A minibinder against a Bacteroidota glycosyl transferase family protein

The binder covered an exposed β-strand of the target, a glycosyl transferase family protein from Bacteroidota, along with the helical surface beside it. The 63-residue starting design laid its first strand along the target's and brought its first helix alongside. All structures and binding effects described here were model predictions, and experiments might show something different.

Target sequence: MDISIVIPLFNEAESLPELHRWINQVMRNHHFEYETIFIDDGSTDDSWSIIEKLQKDDPRVRGIRFRRNYGKSAALNVGFEHTQGDVVITMDADLQDSPEEIPELYKLIKSEGYDLVSGWKKKRYDPISKTIPTKLYNYVTSKMSGIQLHDMNCGLKAYTSDVVKNIEVYGEMHRYIPVIAKWAGFKKNR

Starting binder sequence: MSEEEELAVVRDIVEFVPNVEEVFLMLRRGRYYALVRYIDRGRRRAVLYRVVGRGRFLELREV

Structure prediction before any mutation:
């Protein structure tokens, strides 16, 4: 199995069907052998019902449900215990991250020998959300050289199987995965 | 590297390299790397750095 996709979620019923279809399209187009593991972190909407239907209709889908919300790090930890893929990808369920990035992350791990990859992308401003008119925004940015749009978001993360099997992510600890992986000494298996 | 440390590295890269679109922070054999994609005169470019130092200043070496 090439790829395990681990998706922690809380109240994402509206995005789950599209996300599932999009993942499947990318994985099949690149001929990956894959699984998708949804971790329902205590949703109160229809998220779990949708996951159950996806699991019934698609043998590559597995759902795990928490009784209540325990947080993203706990969901990731449980998901990592169940992965069978050589490369583990984590992504959010809100459609802000694109599955189209997965093939490159896989190549960085498998072909270029990285143990962990963390993707950072330029954040797009929402003029309505910022209440700044587009013309004013463009004028200010063009006149104030050296002011950078440095709002970068952390997106998809990719790991070797060894990294995720030899570390523990607990509570709000998912941001420490790279540090924990270094201390776990996972290289000795190879 | 914590997320806060990652953000600090990314922020410094964005100030040094113009028109950054994306940064991959990567770990291999205990060493950190940054693959930086940016726009130069309407063309997409990439450069690979090794993160050498993170003390008072970020030190990068092109690979």

The first design made the mutation E22→Q in the binder's first strand, where the glutamate formed a salt bridge with target K121 but also lay near target E104. The predicted effect was positive, and this design became the current lead. The binder shifted, leaving Q22 in light contact with target E101, W120, K121 and M152. Relief of the repulsion from E104 probably outweighed the lost salt bridge.

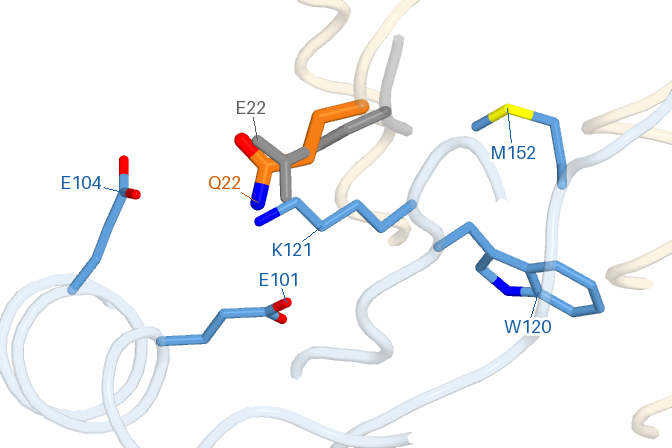
E22→Q with target E101, E104, W120, K121 and M152, showing the old side chain in gray, the new one in orange and target residues in blue. The close-ups each come from a single predicted structure, whose polar contacts are dashed; some don't hold up in repeat predictions, and the text doesn't count them.

L25→S changed a first-strand leucine that rested against target W120 and shared a backbone hydrogen bond with target S118. The modelled interface deteriorated sharply, and the binder could no longer be placed reliably. Serine is small and polar, so it probably left the tryptophan without a hydrophobic partner.

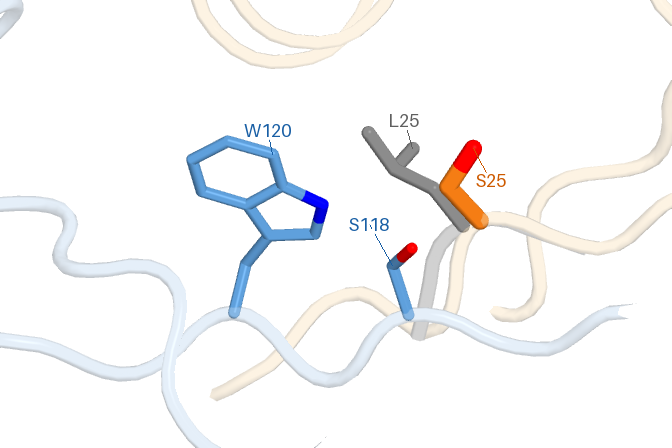
L25→S beside target S118 and W120.

E21→D/R28→Y altered both ends of that strand. Binder E21 paired through its backbone with target K122, while R28 lay against target G113 and Y114. The predicted effect was strongly negative, with no dependable binding arrangement. Aspartate's poor fit to strands or the tyrosine's bulk could have been responsible.

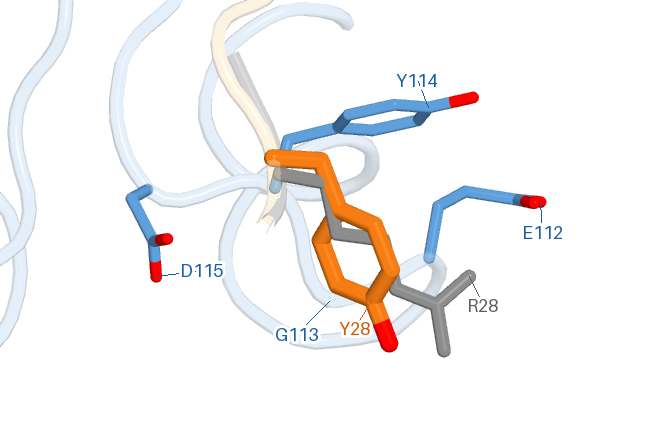
R28→Y laid onto the earlier design's pose, near target E112, G113, Y114 and D115.

In V10→N/L48→I, the binder's helix lost a valine that touched target W120 and M152, and its third strand lost a leucine that grazed target Y114. The modelled interface deteriorated. N10 hydrogen-bonded to the M152 backbone, and I48 made no lasting contact. The binder moved and gained some contacts elsewhere, but its E6 and L7 came away from W120. A polar group in this hydrophobic cluster was the likelier cause, though the mutations were not separated.

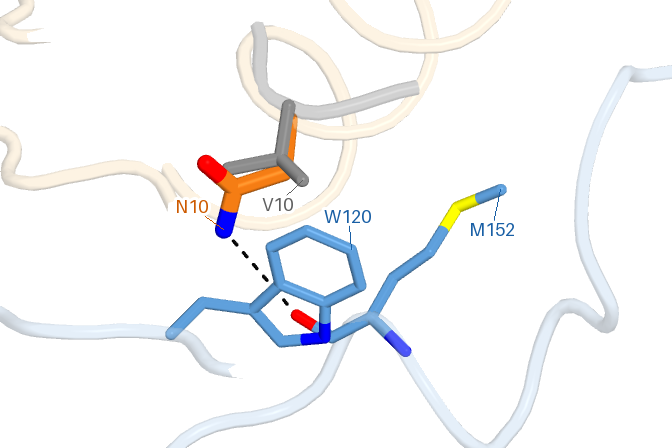
V10→N with target W120 and M152, the old binder laid onto the new pose.

V14→E/E59→Y replaced a helix valine that leaned on target M152 and a fourth-strand glutamate with no regular target contact. The modelled interface improved greatly, and both mutations joined Q22 in the current lead. E14 only brushed target H150 and M152, and Y59 stayed off the target, but the binder repositioned so that its E3 met target C154. The new seating may have helped, although the contacts did not explain so large a gain or show which mutation produced it.

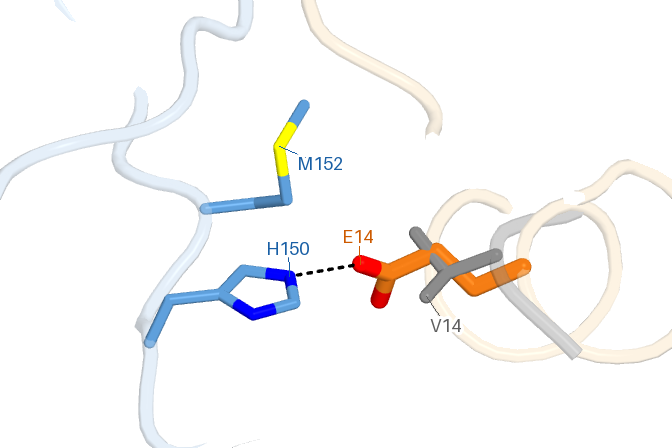
V14→E with target H150 and M152, the old binder laid onto the new pose.

The next design, E4→A, trimmed a helix glutamate that had no consistent partner on the target. The predicted effect was neutral, and the current lead was kept. Alanine made no contact either, suggesting that this side chain mattered little to the interface.

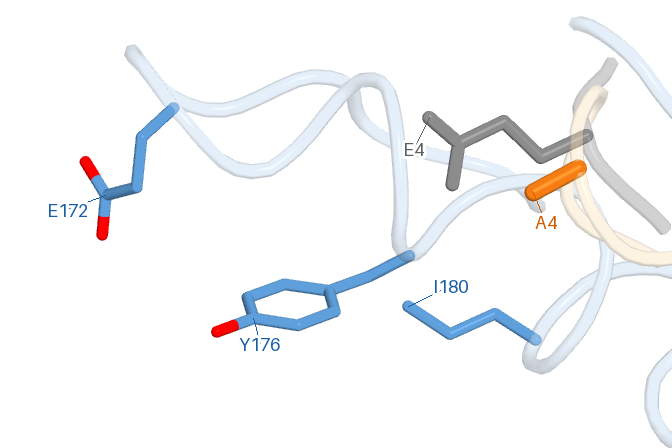
E4→A with target E172, Y176 and I180.

E5→Q/E14→N removed two charges from the binder's helix, where E5 grazed target W183 and E14 grazed target H150 and M152. The modelled interface was about as good as before, and neither mutation was retained. Q5 lost its slight contact, N14 kept the same light ones, and binder Q22 settled against target K121. A negative charge at position 14 therefore seemed unnecessary for the earlier gain.

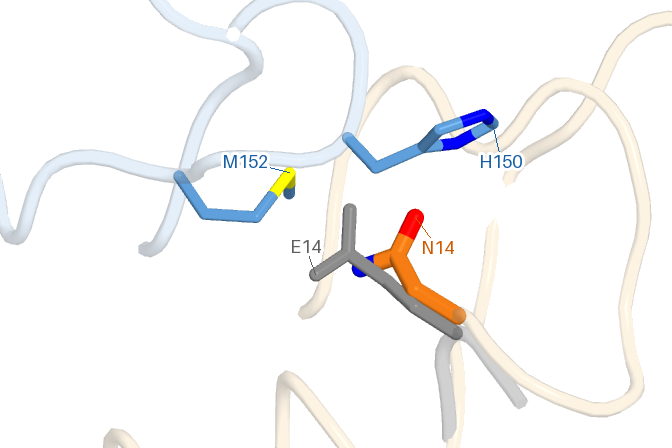
E14→N near target H150 and M152.

L27→A shortened a first-strand residue whose backbone paired with target D115 and L116. Here the predicted effect was negative. The backbone bonds survived and alanine made contact with L116, so the contacts offered no clear explanation. Alanine favors strands less than leucine does and may have supported the pairing less well.

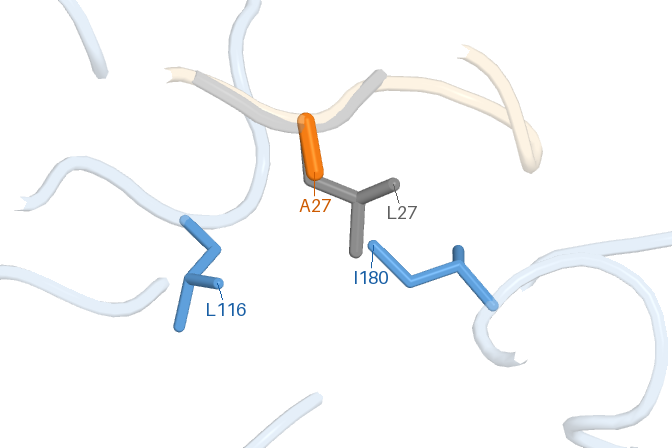
L27→A with target L116 and I180, the old binder laid onto the new pose.

F24→Y added a hydroxyl to a first-strand ring nestled among target E104, L105, L108, V117 and G119. The modelled interface held level, and the current lead kept phenylalanine. Y24 preserved those contacts and hydrogen-bonded to target E101 and E104, while binder Q22 also bonded to E101. The new bonds perhaps only repaid the cost of taking these polar groups out of water.

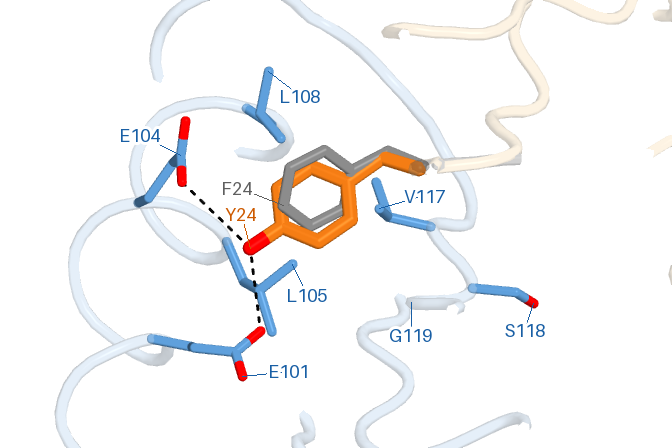
F24→Y among target E101, E104, L105, L108, V117, S118 and G119.

With R28→N, a short amide replaced the arginine lying across target G113 and Y114. The modelled interface deteriorated. Asparagine still touched Y114 but no longer G113, which suggested that arginine's long, flexible chain helped cover this target loop.

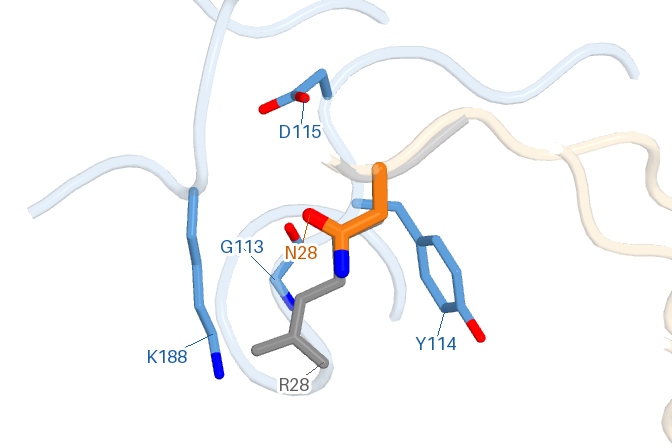
R28→N with target G113, Y114, D115 and K188, the old binder laid onto the new pose.

V23→A/M26→F changed two first-strand residues: V23 paired with the backbone of target W120, and M26 fitted against target L108, Y114 and V117. The predicted effect was strongly negative, and no trustworthy complex emerged. A rigid ring may not have fitted where methionine did, or alanine may have weakened the strand.

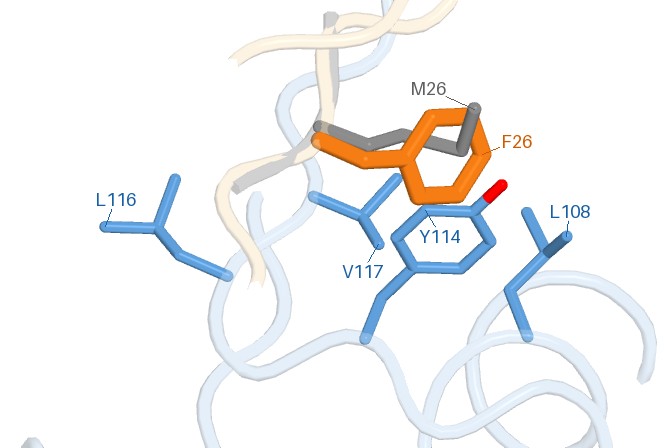
M26→F laid onto the earlier design's pose, with target L108, Y114, L116 and V117.

E3→P/L27→K replaced a helix glutamate touching target W120 and C154, together with the leucine paired to target D115 and L116. A large deterioration of the modelled interface followed. The binder shifted, P3 only skimmed W120, and although K27 kept its backbone pairing, binder R29 lost its hydrogen bond to D115. Reduced contact at the start of the helix and a disturbed strand end could each have contributed.

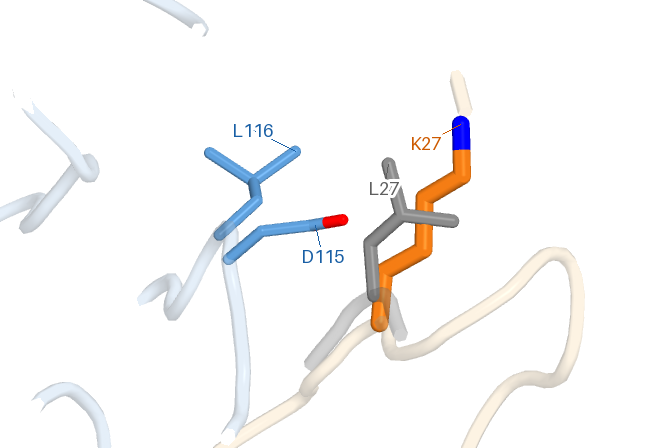
L27→K beside target D115 and L116.

At the binder's N-terminus, M1→W exchanged a methionine that rested on target W183. The predicted effect was negative. The new tryptophan found no stable contact, perhaps because its bulky ring could not settle where the flexible methionine had.

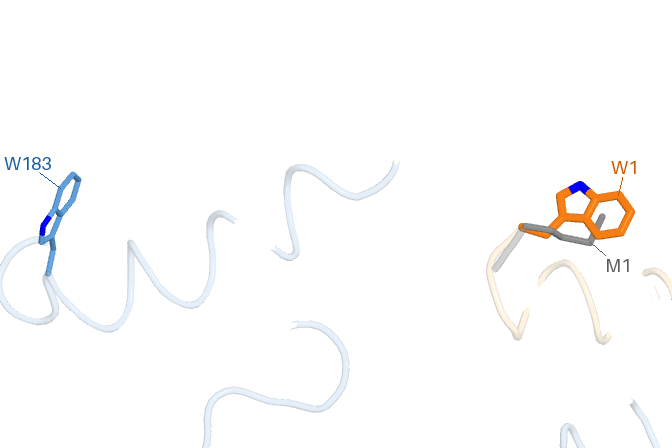
M1→W with target W183.

S2→N/E6→Q altered a loop serine that brushed target Y176 and a well-connected helix glutamate. Binder E6 hydrogen-bonded to target S118 and W120, lay against that tryptophan and formed a salt bridge with target K157. The modelled interface deteriorated. Q6 kept everything except the salt bridge, N2 made no regular contact, and binder E3 left target C154. The missing charge pair was a plausible cause, although E6→Q was never tried alone.

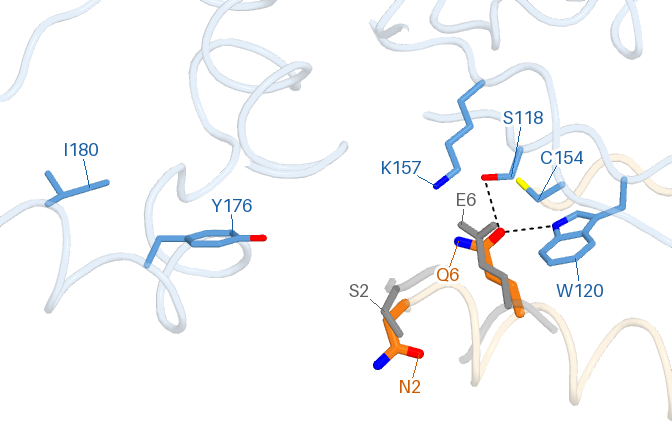
S2→N/E6→Q with target S118, W120, C154, K157, Y176 and I180.

L25→K put a charge in place of the strand leucine that touched target W120 and paired with target S118. The predicted effect was strongly negative. The backbone bond remained, but the contact with W120 vanished and the binder moved, bringing its Q22 against target K121. Together with the serine result, this pointed to a need for a hydrophobic side chain at position 25.

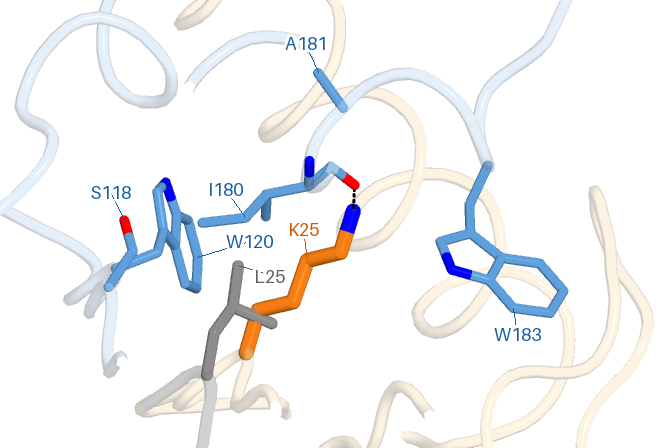
L25→K with target S118, W120, I180, A181 and W183.

E5→D/M26→Q shortened the helix glutamate that grazed target W183 and replaced the methionine seated against target L108, Y114 and V117. The modelled interface deteriorated greatly. In the shifted complex, D5 had no lasting contact, while Q26 hydrogen-bonded to Y114 and still touched V117 but lost L108. An amide probably suited this hydrophobic patch poorly. The earlier tolerance of glutamine at position 5 also cast suspicion on position 26, without proving it responsible.

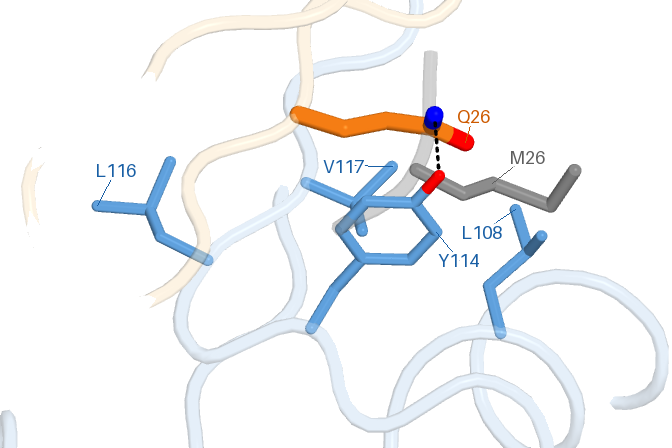
M26→Q with target L108, Y114, L116 and V117.

F16→L/Y32→W changed aromatic residues in the binder's helix and second strand, neither of which had a persistent target contact. The predicted effect was positive, and both mutations entered the current lead. L16 remained off the interface, whereas W32 reached target L116. The larger ring plausibly added hydrophobic contact beside the paired strands, though an indirect contribution from L16 could not be excluded.

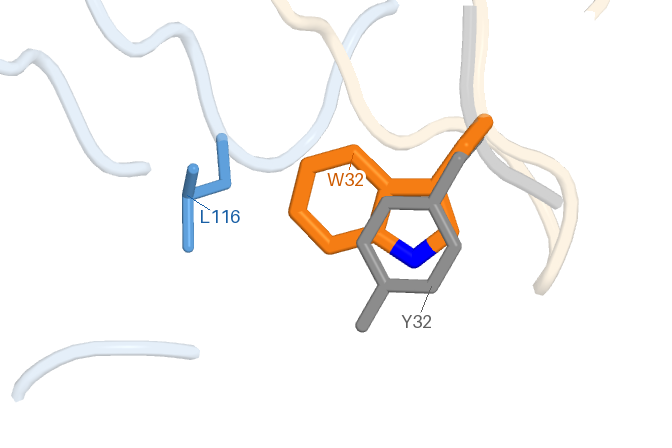
Y32→W with target L116.

M26→Y/L27→N replaced neighbors in the first strand: the methionine against target L108, Y114 and V117, and the leucine paired with target D115 and L116. The predicted effect was strongly negative, leaving the binder without a reliable placement. Crowding by the ring and asparagine's weak preference for strands were both possible reasons, consistent with earlier losses at these positions.

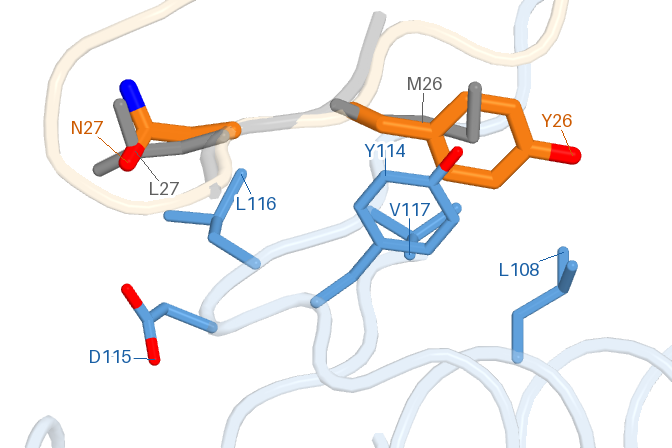
M26→Y/L27→N with target L108, Y114, D115, L116 and V117.

The best design overall carried V14→E/F16→L/E22→Q/Y32→W/E59→Y. Its interface was modelled with confidence and was predicted to be much better than that of the starting design.

Final binder sequence: MSEEEELAVVRDIEELVPNVEQVFLMLRRGRWYALVRYIDRGRRRAVLYRVVGRGRFLYLREV

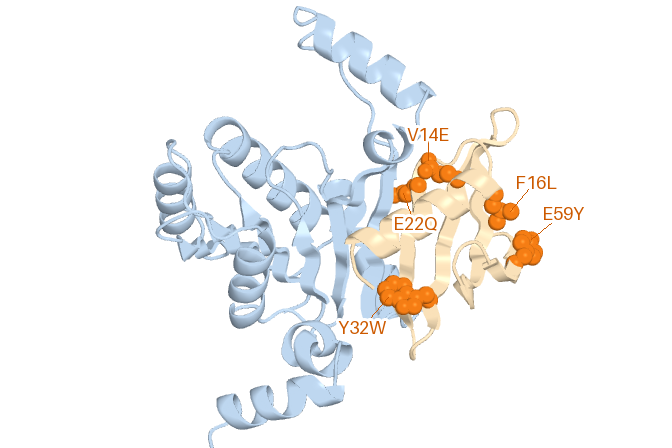
The final complex, with the target in pale blue, the binder in pale orange and side chains that differ from the start as orange spheres.

Overall, the predictions favored a binder strand that paired through the backbones of positions 21, 23, 25 and 27 with target K122, W120, S118, L116 and D115, and that carried well-fitted hydrophobic side chains. These were phenylalanine or tyrosine at 24 against target L105, L108 and V117, leucine at 25 against target W120, flexible methionine at 26 and leucine at 27. Binder R28 and Y33 covered the target loop around Y114, and the best design added tryptophan at 32 against target L116. From the binder's helix, the predictions favored hydrophobic L7 and V10 around target W120, with E3 alongside and glutamate at 6 facing target K157, while methionine suited the N-terminus. Near target E104, which formed a salt bridge with binder R37, they preferred neutral glutamine to an acid at 22.

Designs fared worse in the predictions when they put polar residues at binder positions 10 or 25 to 27, placed aromatic rings at 1 or 26, shortened 27 or 28, or removed the charge at 6, although several of these mutations were seen only in pairs. Extra hydrogen bonds did not reliably improve the modelled interface, least of all when hydrophobic contact was lost at the same time.